# Minibinder variants against a fatty acid-binding protein from Lepeophtheirus salmonis

The surface this binder covers is a largely hydrophobic patch on the fatty acid-binding protein of the salmon louse, Lepeophtheirus salmonis. A helical stretch presents phenylalanine, leucine, isoleucine and lysine side chains, with loops along its edges. The binder is a helical miniprotein of 92 residues. Every structure and binding effect described here is a computed prediction, and nothing has been measured.

Target sequence: MVSIEGIYKRTKSDNYDAFLAKIGLNFLIRKAACLASATLTISKTSEGKWHFKTETTMRTTEIEFNVGEDWVETMSGGYKVDCSATLEDNTLTIIQKPQDAEGKMITLVRKFSEEGIDVTMTIEEVVCKQFYTRQ

Starting binder: HPTRREKRRWMKKFRKYEAQFQKIMDLGAKWKAAGNDKRKKRKFLRQMEEEFAKLEPLFEELRAAPGADPEFFEAARLALNVFRAVIKEARQ

Computed backbone of the complex, before any changes:
Amino acid sequence: MVSIEGIYKRTKSDNYDAFLAKIGLNFLIRKAACLASATLTISKTSEGKWHFKTETTMRTTEIEFNVGEDWVETMSGGYKVDCSATLEDNTLTIIQKPQDAEGKMITLVRKFSEEGIDVTMTIEEVVCKQFYTRQ
Amino acid sequence: HPTRREKRRWMKKFRKYEAQFQKIMDLGAKWKAAGNDKRKKRKFLRQMEEEFAKLEPLFEELRAAPGADPEFFEAARLALNVFRAVIKEARQ
């Protein structure tokens, strides 16, 4: 069983600009996001919850969750999404369903290995793949 | 309330800013593609710095002019800050 906790840096990215465009981000924001560094720190809280801290050149975000328990995230712009997580083998799947009827569902699949994380992000027909190298 | 004329003038300035930012982005891609070639990395970094220096006055024009679109202005501000940080990291 591969350890999920750790520090990971994004070292590969494919189709991220198209993914962000589908979300509706402005041209300048999309290009800046593609250039920004990204570090993901995964740990457990004292209560045994997953803690995901994402640090980018643009901002830092943190979420805490339990697999099998829904939670709500507030995204940029104040939009709320209903989130759920499943963990099977070394694959963590997070589904984000916007509360707003006009929002688009996002699926984040993270497959953990000794080398890092293979990330697949999907919104409608657009698929973005990234790799986060274990530090 | 800004006039329609002021809004059009501001958006023209924004498109100029956007075009300059795209030029910098193209240099950034070349810098990243240079991999371990230290001479190419240094060359493209210097070019990025030169073009970024042209971006700052364009941003000042956006900040000073009437007719700003708040969402586009915030995008311009964030893009400027991100690229400034990219340059700082690249120097290290």
């Amino acid at each position: 069983m591969v350890s999920i906790e750790g520090i990971y840096k994004r070292t590969k990215s494919d189709n991220y600009d198209a993914f962000l465009a589908k979300i509706g981000l402005n041209f300048l924001i999309r290009k800046a996001a593609c250039l920004a560094s990204a570090t993901l720190t995964i740990s457990k809280t004292s209560e045994g919850k997953w803690h995901f801290k994402t640090e980018t050149t643009m901002r830092t975000t943190e979420i805490e969750f339990n697999v099998g328990e829904d939670w709500v995230e507030t995204m940029s712009g104040g939009y709320k999404v209903d989130c759920s997580a499943t963990l099977e083998d070394n694959t963590l799947t997070i589904i984000q369903k916007p509360q707003d009827a006009e929002g688009k569902m996002i699926t984040l699949v993270r497959k953990f290995s000794e080398e890092g994380i293979d990330v697949t992000m999907t919104i409608e027909e657009v698929v973005c793949k990234q790799f986060y190298t274990r530090q | 309330h800004p006039t329609r004329r002021e809004k059009r003038r501001w958006m023209k300035k924004f498109r100029k800013y956007e075009a300059q930012f795209q030029k910098i982005m193209d240099l950034g891609a070349k810098w990243k593609a240079a991999g371990n070639d230290k001479r190419k990395k240094r060359k493209f970094l210097r070019q990025m710095e030169e073009e970024f220096a042209k971006l700052e006055p364009l941003f000042e024009e956006l900040r000073a002019a009437p007719g700003a679109d708040p969402e586009f202005f915030e995008a311009a501000r964030l893009a400027l800050n991100v690229f400034r940080a990219v340059i700082k990291e690249a120097r290290q």

From binder helix 1, F14, Y17 and F21 gather around target L28, E18 and Q22 lie against target F27, and M25 meets target K31 and L35. From helix 3, A75, L78 and A79 cover target N26, L28 and I29, while V82 and F83 reach target A32, L35, T57 and M58. Each design makes one replacement in the running best, which is initially this starting binder.

1. What happens with Y17→A in helix 1? The design ranks worse. The tyrosine rests against target L28, and with alanine the binder cannot be placed reliably. A methyl group probably falls short of the leucine surface that the ring covers, so Y17 stays.

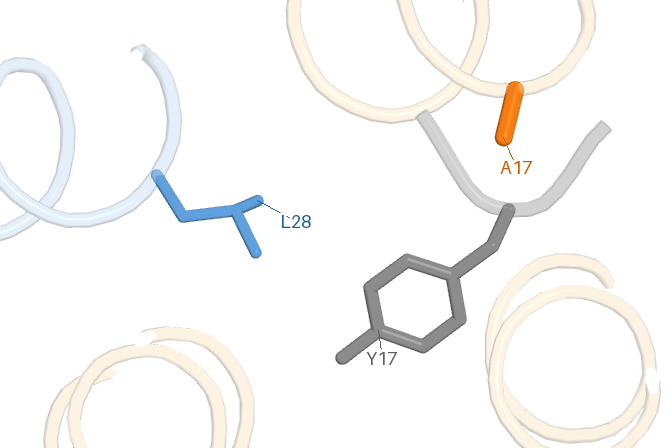
Y17→A beside target L28, with the old side chain in gray, the new one in orange and target residues in blue. Dashes in these pictures mark polar contacts in a single prediction; the description keeps to bonds found in a majority of the models.

2. How does A76→F in helix 3 fare? Predicted binding is greatly reduced. The alanine only grazes target L28, and the phenylalanine variant has no dependable bound structure. Light contact need not mean spare room: the ring may crowd the target or the binder's own helices.

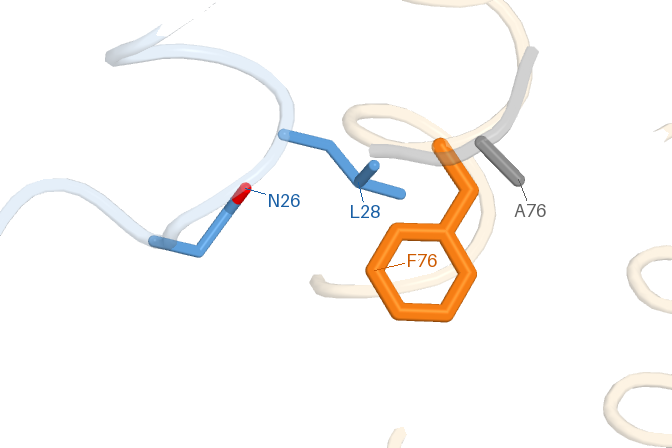
A76→F with target N26 and L28.

3. What is the effect of E18→G in helix 1? The predicted effect is negative. The glutamate lies along target F27, whereas the glycine variant's placement is uncertain. Even a charged side chain offers carbon atoms for packing, and glycine both removes these and tends to loosen a helix. Either could explain the loss.

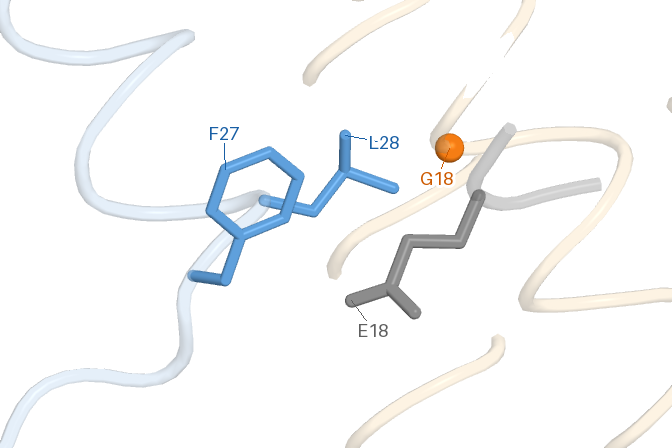
E18→G with target F27 and L28.

4. Does L27→I in binder helix 1 make a difference? Predicted binding is essentially unchanged. Neither side chain keeps a steady contact with the target, so this exchange of similar hydrophobic residues plausibly leaves the interface alone. The leucine is retained.

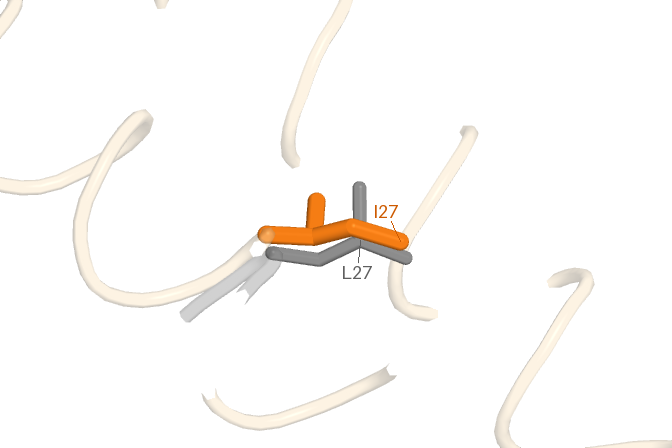
Binder L27→I, with no target residue near enough to draw.

5. What about reversing a charge with E89→R in helix 3? The design ranks about level with the running best. Both side chains merely brush target S37, which suggests that charge matters little at this edge. The replacement is not carried forward.

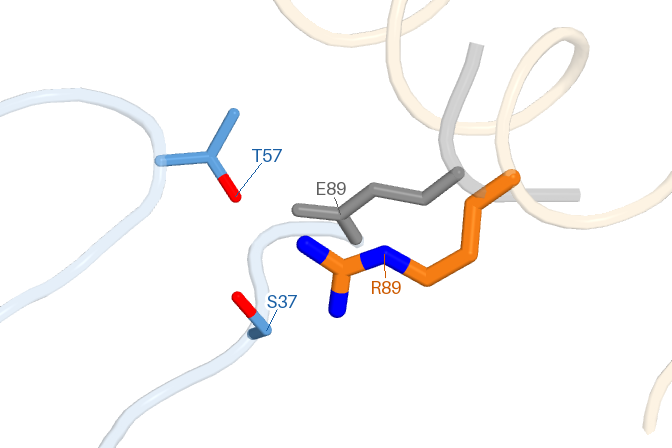
E89→R with target S37 and T57.

6. Where does A75→R in helix 3 land? It comes out far behind in the prediction. The alanine sits against target N26 and I29, and arginine leaves the binding arrangement unresolved. Bringing a charged group into this partly hydrophobic spot may be costly, because it must give up surrounding water.

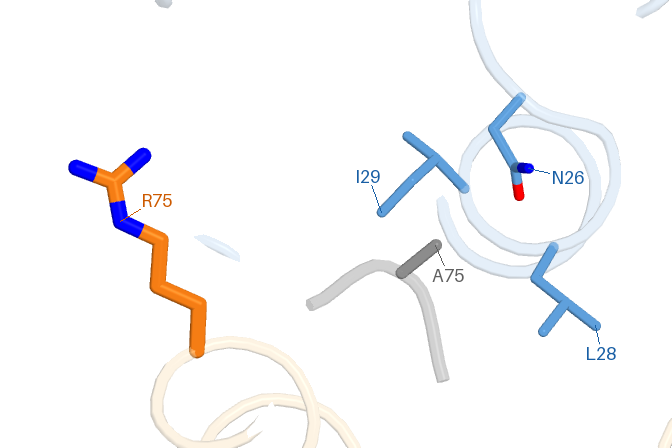
A75→R, laid onto the earlier design's pose, with target N26, L28 and I29.

7. What follows from F83→N in helix 3? This design is inferior by the score. The phenylalanine leans on target L35, while the asparagine variant yields no trustworthy pose. A short, polar amide is probably a poor substitute for a ring beside leucine.

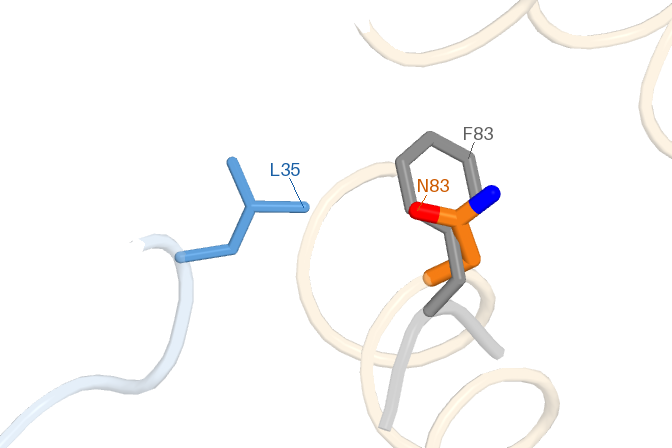
F83→N with target L35.

8. What does adding a hydroxyl through F72→Y in helix 3 do? The ranking hardly moves. The phenylalanine's faint contact with target N26 gives way to no lasting contact for tyrosine, while binder V82 picks up target L35. These shifts bring no evident advantage, and the starting binder remains the running best.

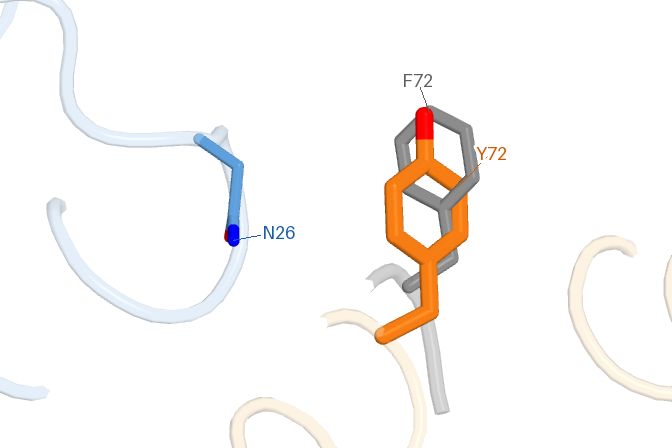
F72→Y with target N26.

9. How does V86→W in helix 3 compare? Predicted binding is improved. Valine scarcely reaches target L35, but tryptophan settles against it. Binder V82 also gains contact with that leucine as binder F83 eases away. The broad indole ring plausibly covers this hydrophobic side chain better, and W86 joins the running best.

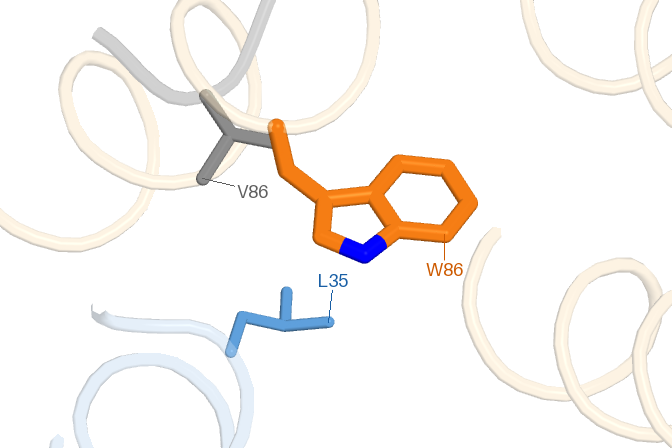
V86→W with target L35.

10. With W86 in place, what does F83→A do? It ranks worse. Both phenylalanine and alanine only skim target L35 here, so the contacts do not explain the result. The ring might support neighbouring binder side chains, and F83 is kept.

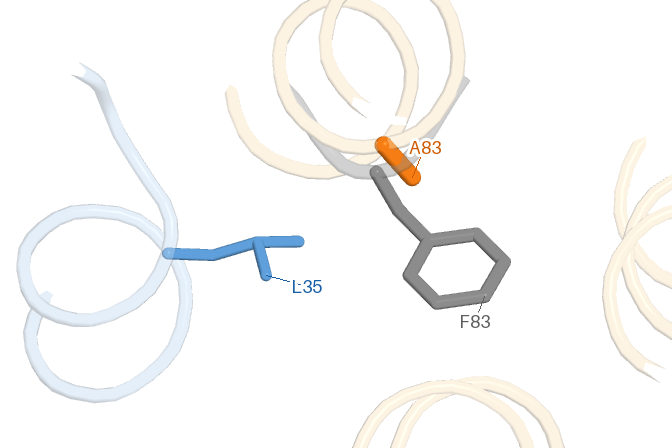
F83→A with target L35.

11. What comes of W86→I? The predicted effect is strongly negative. Tryptophan covers target L35, and with isoleucine no convincing complex emerges. Hydrophobic character alone seems insufficient at this position, where the reach and flat face of the ring may matter.

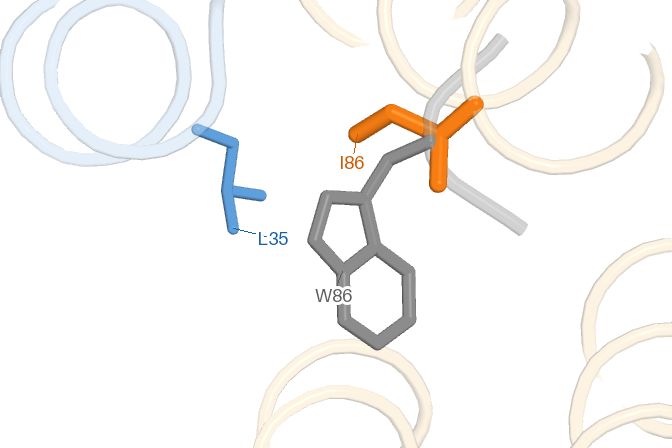
W86→I with target L35.

12. How does the binder respond to A75→V? The design ranks far worse. Alanine nestles against target I29 in the running best, and the valine variant cannot be positioned with confidence. Valine branches right beside the backbone and favours helices less than alanine does, and either property could disturb this close approach.

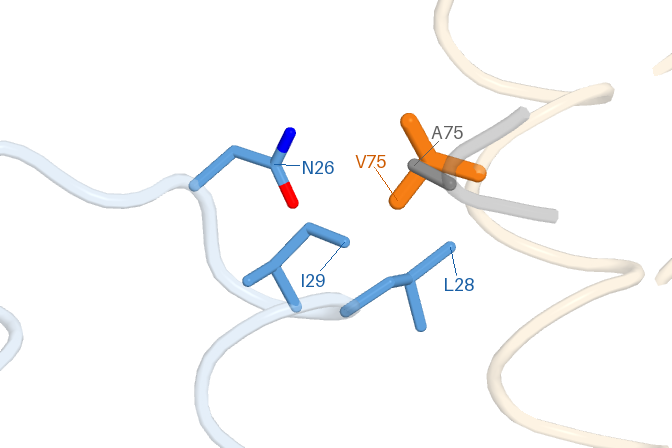
A75→V with target N26, L28 and I29.

13. What does F14→Y in helix 1 bring? It comes out far ahead in the prediction and becomes the running best. The phenylalanine presses on target L28, yet the tyrosine only lightly touches target F27 and L28. The gains appear elsewhere: binder Q22 forms a hydrogen bond to target K31, and binder F72 and A75 close onto target L28. The hydroxyl may therefore act indirectly, by favouring a different seating of the binder.

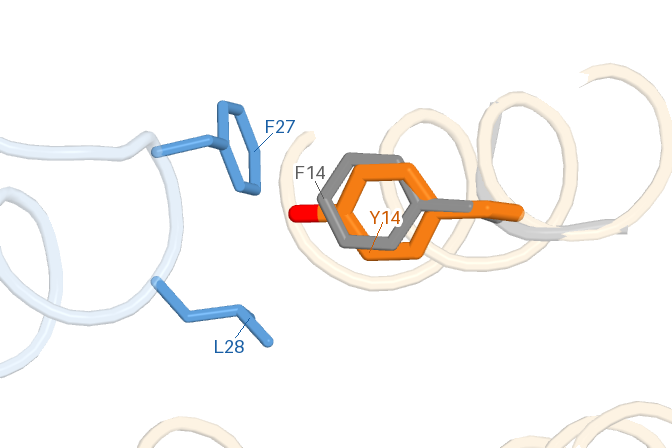
F14→Y, with the old binder laid onto the new pose, beside target F27 and L28.

14. Now that Y14 is present, what is the result of W86→V? Predicted binding is sharply reduced. Valine still meets target L35, and helix 3 gains contacts with target N26, I29 and M58. However, binder F21 loses its packing against target F27 and K31, and binder Q22 loses its hydrogen bond. Tryptophan appears to help hold a pose that also engages helix 1, and it stays.

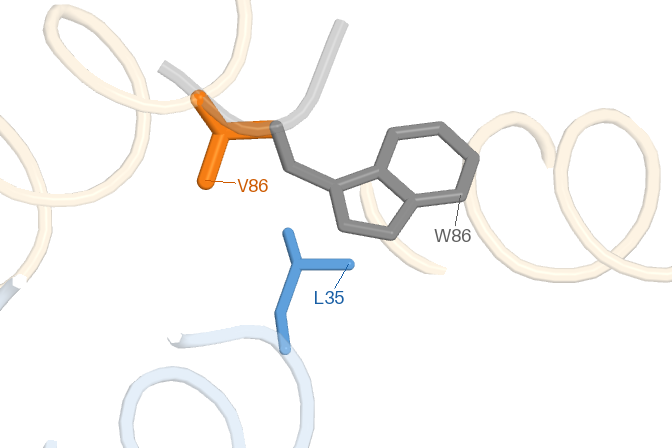
W86→V with target L35.

15. What about F72→N? The design is inferior by the score. Ring packing against target L28 is exchanged for a hydrogen bond to target N26. Binder Y14 also bonds to that asparagine, and binder E18 reaches target L28. Meanwhile, binder F21 loses target F27, binder A75 loses target L28, and the bond from Q22 to target K31 disappears. The new polar contacts apparently do not repay these losses.

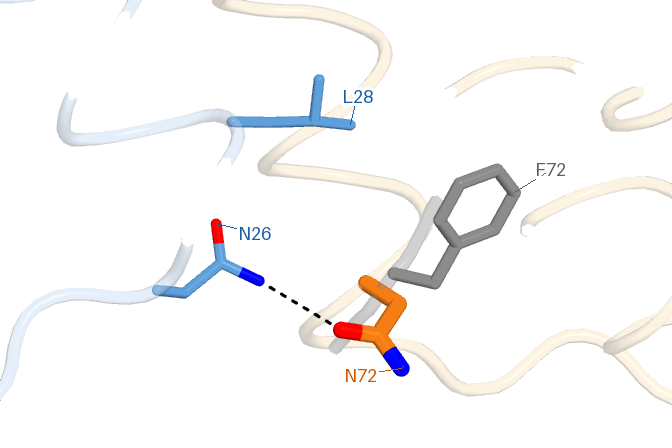
F72→N with target N26 and L28.

16. How does F83→A fare in the binder carrying Y14? It again comes out behind in the prediction. This time the ring sits firmly against target L35, which alanine hardly reaches. Binder Y14 gains a hydrogen bond to target N26 and binder E18 meets target L28, but binder F21, Q22 and F72 lose their respective interactions with target F27, K31 and L28. Removing one ring seems to shift the wider interface.

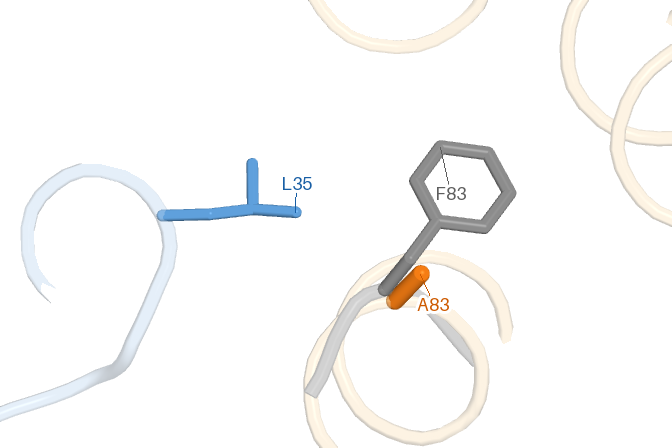
F83→A beside target L35.

17. What happens with A75→F? Predicted binding is about the same, and alanine is retained. Phenylalanine preserves the contacts with target L28 and I29 and adds target N26. Size alone thus cannot explain the results for arginine and valine. Charge and branching may matter more, although those replacements are made without Y14, which could alter the room available.

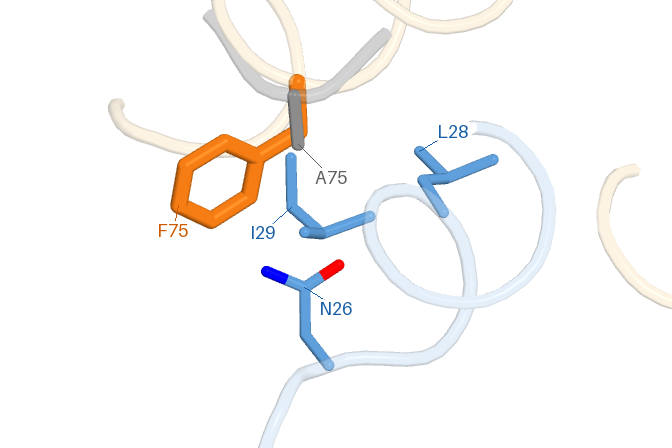
A75→F with target N26, L28 and I29.

The best design overall is design 13, which carries F14→Y/V86→W and ranks far better than the starting binder.

Final binder: HPTRREKRRWMKKYRKYEAQFQKIMDLGAKWKAAGNDKRKKRKFLRQMEEEFAKLEPLFEELRAAPGADPEFFEAARLALNVFRAWIKEARQ

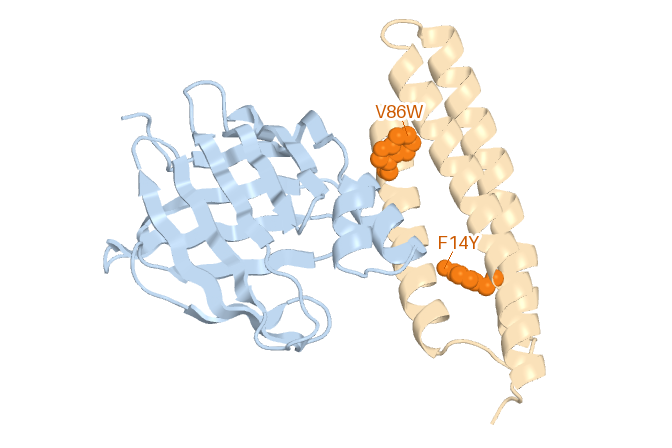
The whole final complex, with the target in pale blue, the binder in pale orange and the side chains of F14→Y/V86→W as orange spheres.

What, then, does this target want from a binder? The predictions favour broad hydrophobic cover over target L28 and L35. In the confidently modelled final interface, binder Y17, F21, F72, A75 and A79 surround the first leucine, while binder M25, V82, F83 and W86 surround the second. Binder E18 and F21 lie against target F27, binder Q22 makes a hydrogen bond to target K31, and binder L78 and V82 extend the cover to target M58 and T57 in a loop.

On the binder, the predictions favour tyrosine at 14, tryptophan at 86 and aromatic rings at 17, 72 and 83. Alanine suits 75 and 76, with phenylalanine also tolerated at 75 in the final design. They argue against small or short polar substitutes for those rings, glycine at 18, arginine or valine at 75, phenylalanine at 76, and valine or isoleucine at 86. A new hydrogen bond is best weighed against the packing lost elsewhere, since one replacement can change modelled contacts across both helices.